Client: The target is an HTH hxlR-type domain-containing protein from unclassified Theionarchaea.

Target sequence: MEKSREGKFLKMLGATGTRQILEFLGEQDTARYTQMEEFLNTHTLNKRLRQLLVFGLVRHHLERAETRKEWYELTEKGREVLQHLQALVELIAESS

Starting nanobody, numbered sequentially like the target: QVQLVETGGGLVQAGGSLRLSCAASGSISSIDATGWFRQAPGKEREFVATIFWVLDLTYYADSVKGRFTISRDNGKNMVYLQMHSLKPEDTAIYYCAAGWVPDEDDPDDYEYWGQGTQVTVSS

Folding the sequences together gives this model.
Amino acid sequence: MEKSREGKFLKMLGATGTRQILEFLGEQDTARYTQMEEFLNTHTLNKRLRQLLVFGLVRHHLERAETRKEWYELTEKGREVLQHLQALVELIAESS
Amino acid sequence: QVQLVETGGGLVQAGGSLRLSCAASGSISSIDATGWFRQAPGKEREFVATIFWVLDLTYYADSVKGRFTISRDNGKNMVYLQMHSLKPEDTAIYYCAAGWVPDEDDPDDYEYWGQGTQVTVSS
Repeated sequence: MEKSREGKFLKMLGATGTRQILEFLGEQDTARYTQMEEFLNTHTLNKRLRQLLVFGLVRHHLERAETRKEWYELTEKGREVLQHLQALVELIAESS
Repeated sequence: QVQLVETGGGLVQAGGSLRLSCAASGSISSIDATGWFRQAPGKEREFVATIFWVLDLTYYADSVKGRFTISRDNGKNMVYLQMHSLKPEDTAIYYCAAGWVPDEDDPDDYEYWGQGTQVTVSS
């Protein structure tokens, strides 16, 4: 049942690390892999990044020069998803 | 509508090597991972290894780490399982499976399956 594209997407959005990665990239514009290892273990980070790349929320860059340079950034779709996700979280955080 | 065909199974003595191949055809753009599962008689299907196209990430069951290597060719149509240091307990039917964004070790997340190829390791 939850094998549909939409079901996997929603499951990924609620999974450990997804919001942290999206928020970090939203604040930093770009990030290297090692910067994200500061808040996620390697196994979780690899799984979330491949999911975010497949869904088109994150873009991976690799520049080959004298030193190898790589980074991640949000796509336009990723930025929109982050905005909606933050709005949803805000709804349940509203209490005084 | 992805079809998977396994080849390369056979009989080998303990300590030997085999290379399994999985040829994918059809709507291959609808999958992003290909893996191998195995099933010995009377046992449940067991995860062996999976490769994801994105970042070429690979995953292995603990029982095969260091002995088996999963790889793919540049065309994405072929996935290989190179098996070394084979043991009698590796004897099983090996199935190629493909899916879209699967949990790597969960057979229920793989939509397409081959018919399997027998691997028999004699002592």

Consultant: Every structure and outcome here is computed, so the verdicts reflect predicted interface quality and not measured affinity.

Client: The first candidate is L55D+E104Y. Binder L55 rests against target L53 and H60, and binder E104 forms a salt bridge with target R50. What happens?

Consultant: The modelled interaction gets much weaker, and the starting design remains the incumbent. No reliable pose emerges, so there are no new contacts to interpret, and neither substitution can be blamed alone.

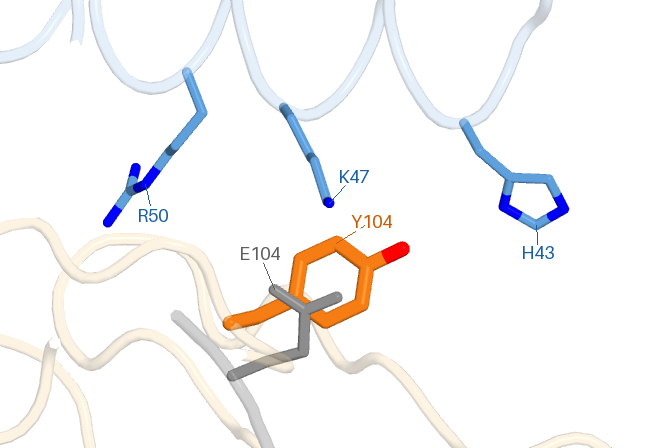
E104Y near target H43, K47 and R50, with the old side chain gray, the new one orange and target residues blue. In every panel, a dashed line is a polar contact in that particular model; some don't hold up in repeat predictions, and the text doesn't count them.

Client: What about D32T+L55D? Binder D32, in CDR1, only grazes target V54, while L55, in CDR2, lies against target L53 and H60.

Consultant: Computed binding goes down sharply. The nanobody cannot be placed with confidence, and the old contacts don't reveal whether one substitution or the combination is responsible.

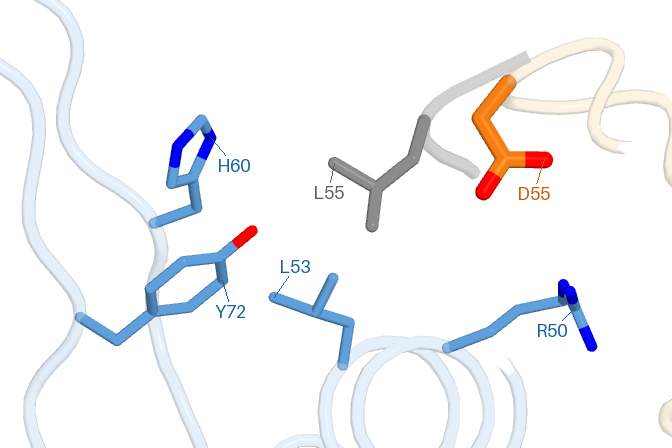
L55D beside target R50, L53, H60 and Y72.

Client: And D103Y alone? This CDR3 aspartate makes salt bridges with target K11 and K47.

Consultant: That candidate is a far poorer predicted binder, with no dependable pose. A bulky, neutral ring probably cannot stand in for a small acid among these lysines.

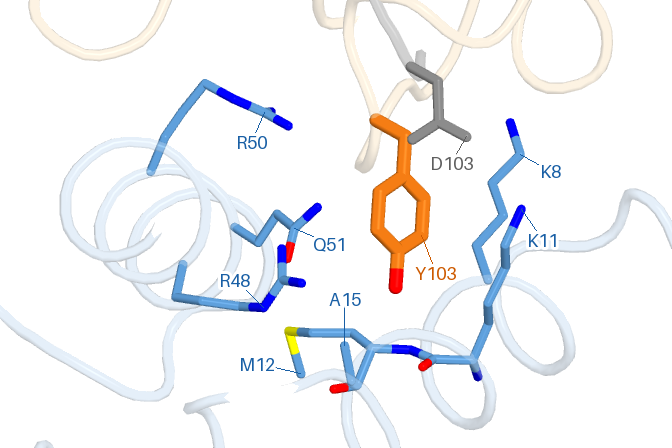
D103Y amid target K8, K11, M12, A15, R48, R50 and Q51.

Client: How does F52Y+D103L fare? Binder F52, in CDR2, leans on target R50, and binder D103 pairs with target K11 and K47.

Consultant: The modelled interaction is much weaker, and its geometry is uncertain. Losing the acid at 103 is again a plausible cause, though the effect of F52Y cannot be separated out.

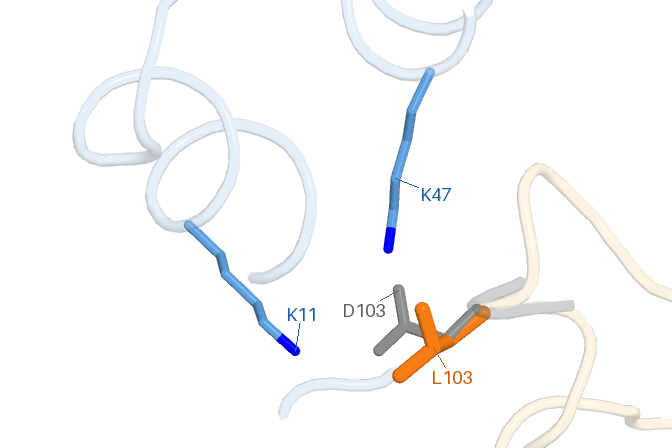
D103L laid onto the incumbent's pose, near target K11 and K47.

Client: What if D103F replaces that same lysine-pairing aspartate?

Consultant: Computed binding again goes far down, without a trustworthy pose. Phenylalanine lacks tyrosine's hydroxyl yet fares similarly, which points to the lost charge, the added bulk or both.

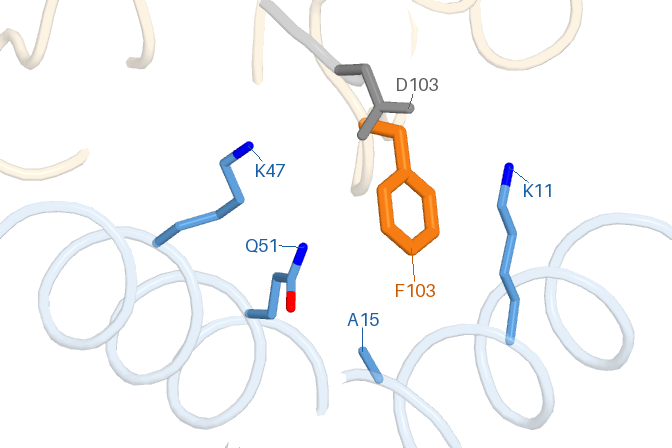
D103F with target K11, A15, K47 and Q51.

Client: Next is V54I+E104V. Binder V54, in CDR2, touches target R50, L53 and V54, and binder E104, in CDR3, pairs with target R50.

Consultant: This is a much poorer predicted binder, so the starting design still stands. No convincing pose is available to explain it. The larger isoleucine might crowd its neighbours, or removing an acid near target R50 might be costly.

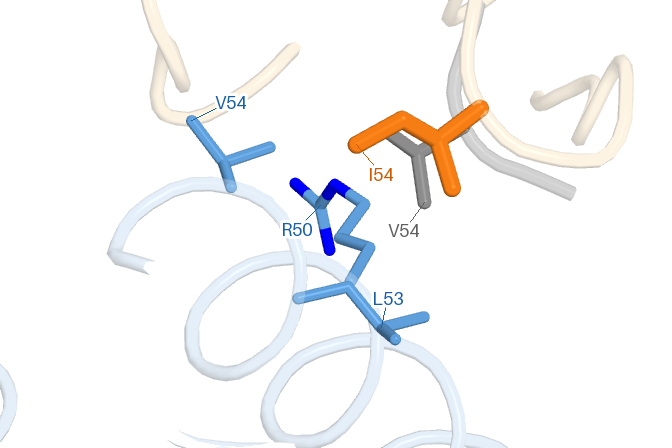
V54I laid onto the incumbent's pose, near target R50, L53 and V54.

Client: What does W53F+V101L do? Binder W53, in CDR2, has no lasting target contact, and V101, in CDR3, hydrogen-bonds through its backbone to target K8.

Consultant: The modelled interaction gets stronger, and this becomes the incumbent. Binder L101 keeps the backbone bond and also nestles against target Q51, V54 and F55. Binder P102 loses its backbone hydrogen bond to target R50, and binder D103 its salt bridge to target K11. Leucine's longer reach onto a largely nonpolar helical patch is the likely benefit, although W53F may contribute too.

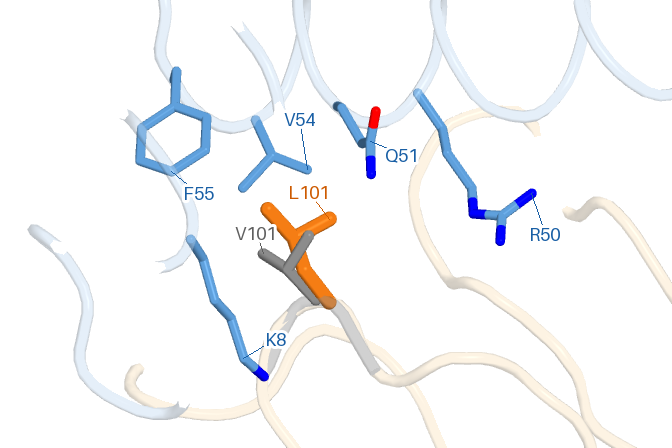
V101L among target K8, R50, Q51, V54 and F55.

Client: On that background comes I28T+D32T, both in CDR1. Binder I28 makes no consistent contact, and binder D32 now sits against target V54.

Consultant: Computed binding goes up, and both substitutions are carried forward. Binder T28 has no stable contact either, T32 only brushes target V54, and a salt bridge between binder D109 and target K3 disappears. These contacts don't explain the gain or show which substitution supplies it.

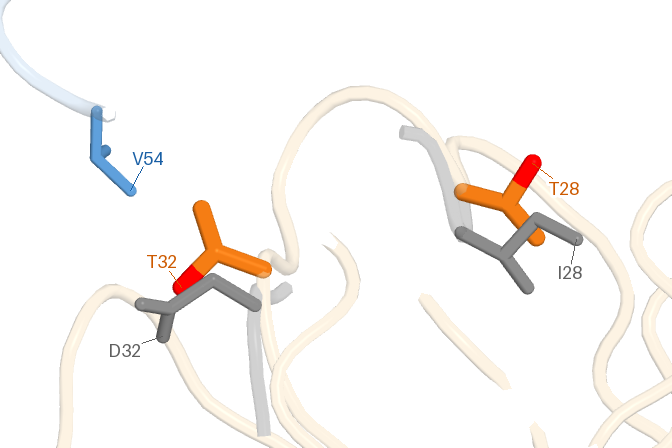
D32T and I28T, shown with target V54.

Client: How about L55Y, at the leucine lying against target L53 and H60?

Consultant: It is a poorer predicted binder than the incumbent. Binder Y55 keeps those contacts and adds a hydrogen bond to the backbone of target H60, but binder V54 comes away from target R50. The larger ring may disturb CDR2 by more than the new bond repays.

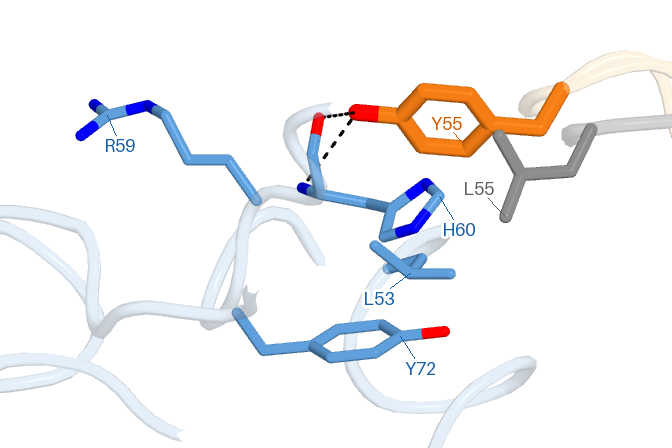
L55Y beside target L53, R59, H60 and Y72.

Client: And L101K? The leucine touches target R50, Q51, V54 and F55, and its backbone bonds to target K8.

Consultant: The modelled interaction gets far weaker. Binder K101 merely skims target V54. Binder W100 loses its backbone bond to target K8, and binder D103 its salt bridge to target K47, although binder P102 gains contact with target K8 and F55 and a backbone bond to target R50. A positive charge probably suits neither the nonpolar patch nor the basic residues around it.

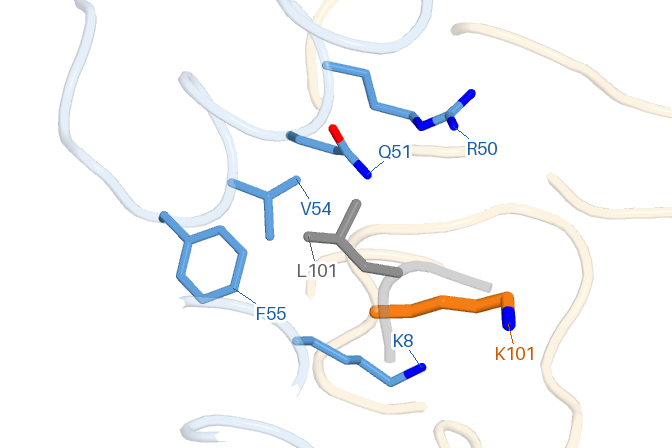
L101K with target K8, R50, Q51, V54 and F55.

Client: What of D103G+E104F? These binder acids form salt bridges with target K47 and R50, respectively.

Consultant: Computed binding goes steeply down, and no credible pose remains. Stripping negative charge from a loop facing basic residues is a likely cause, and glycine may also loosen the loop, but the effects are not separable.

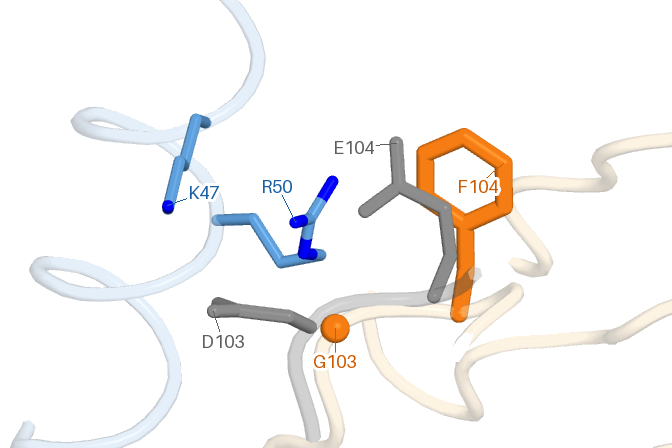
E104F and D103G near target K47 and R50.

Client: Then F52D, where the binder's phenylalanine leans on target R50?

Consultant: Computed binding is essentially unchanged, so the incumbent keeps F52. Binder D52 stays against target R50 and forms a salt bridge with it. Binder L55 moves from target L53 and H60 to target N46 and R50, and binder D109 regains its bridge to target K3. The gains and losses seem to cancel.

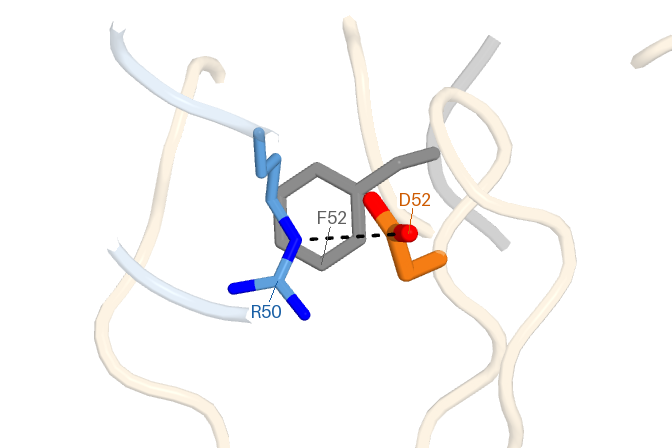
F52D beside target R50.

Client: What about L101W? Here again the leucine contacts target R50, Q51, V54 and F55, with a backbone bond to target K8.

Consultant: The candidate is a far poorer predicted binder and has no reliable placement. Tryptophan is hydrophobic but probably too large for the space leucine occupies.

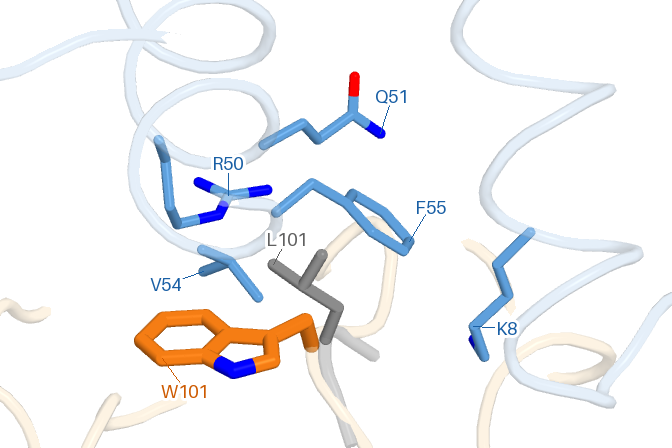
L101W among target K8, R50, Q51, V54 and F55.

Client: And L55D by itself, replacing the leucine that touches target L53 and H60?

Consultant: The modelled interaction gets stronger, making this the new incumbent. Binder D55 trades those contacts for a salt bridge with target R50, while binder E104 loses its own bridge to that arginine. Pairing with the arginine from CDR2 may be the more favorable arrangement here.

Notice that D32T+L55D was strongly unfavorable in the starting design, yet both are now in the incumbent. Their effect apparently depends on the background, which has since acquired I28T, W53F and V101L.

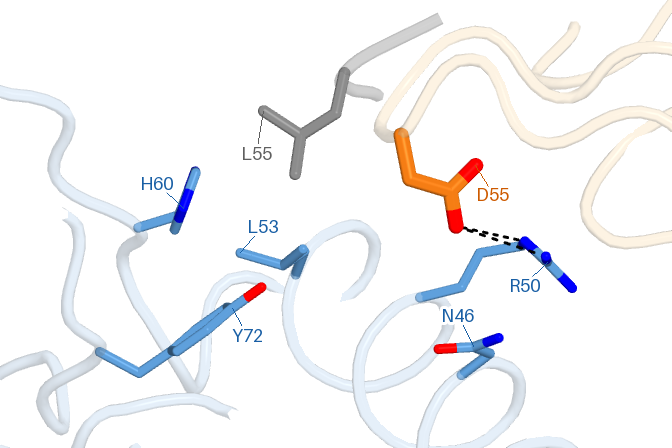
L55D with target N46, R50, L53, H60 and Y72.

Client: What does S30L do? This CDR1 serine makes only glancing contact with target R5.

Consultant: Computed binding stays about level, and the incumbent keeps its serine. Binder L30 just grazes target M1 and R5, probably burying too little surface to matter.

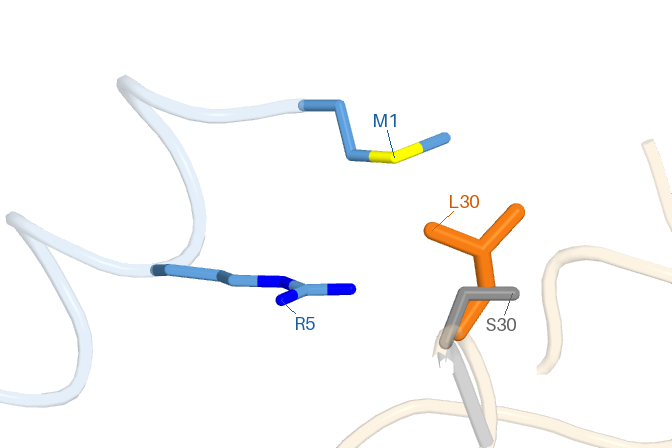
S30L near target M1 and R5.

Client: How does P102Y fare? This CDR3 proline only brushes target K8.

Consultant: The modelled interaction gets much weaker, so the proline stays. Binder Y102 lies against target K8, K11, M12 and Q51 and makes a backbone hydrogen bond to target R50, but the pose shifts. Binder L57 moves from target N46 to R50, and binder E104 pairs with that arginine again, while binder V54 loses its contact with it and binder D55 its salt bridge. Fitting the ring in, or losing proline's rigidity, seems to cost CDR2 more than the new contacts return.

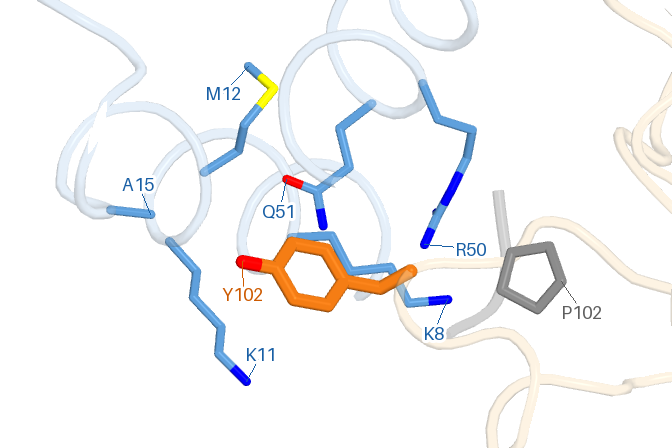
P102Y, with the old binder laid onto the new pose, near target K8, K11, M12, A15, R50 and Q51.

Client: Which design comes out best overall?

Consultant: The incumbent carrying I28T+D32T+W53F+L55D+V101L. It is a far better predicted binder than the start, with a confidently modelled interface.

Its sequence is: QVQLVETGGGLVQAGGSLRLSCAASGSTSSITATGWFRQAPGKEREFVATIFFVDDLTYYADSVKGRFTISRDNGKNMVYLQMHSLKPEDTAIYYCAAGWLPDEDDPDDYEYWGQGTQVTVSS

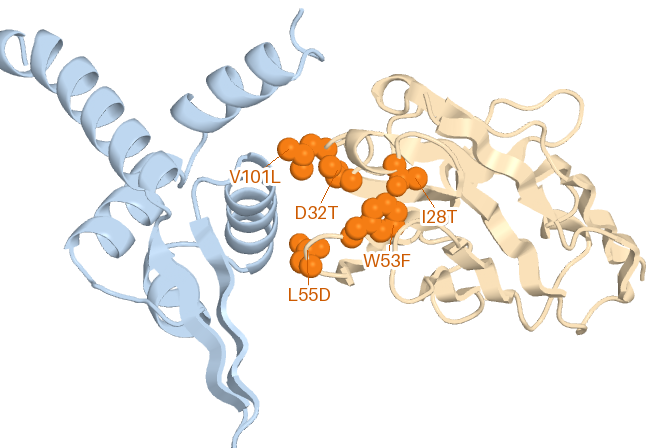
The whole final complex, with the target pale blue, the binder pale orange and side chains that differ from the start as orange spheres.

Client: So what does this target want from a binder?

Consultant: The predictions favor well-fitted nonpolar side chains on target V54 and F55, with acids facing the basic residues nearby. In CDR3, binder W100 and L101 cover that patch and bond through their backbones to target K8. Position 101 appears to want a medium-sized hydrophobic residue, since lysine and tryptophan both sharply lower computed binding. Binder D103 pairs with target K47, and every candidate replacing it is a far poorer predicted binder. In the final model, binder D109 also pairs with target K3, and binder T32 rests on target V54.

CDR2 gathers around target R50. Binder F52, V54 and Y59 lie against it, with Y59 adding a hydrogen bond and D55 a salt bridge, while binder L57 touches target N46. In the improved background, binder position 55 favors aspartate over leucine, and leucine over tyrosine. Position 52 does about equally well with phenylalanine or aspartate, at least alongside L55.

The predictions also favor keeping binder P102 and avoiding aromatic rings at 101 through 103. Keeping binder E104 is prudent, though it is only ever replaced alongside other substitutions and its salt bridge is absent from the final model.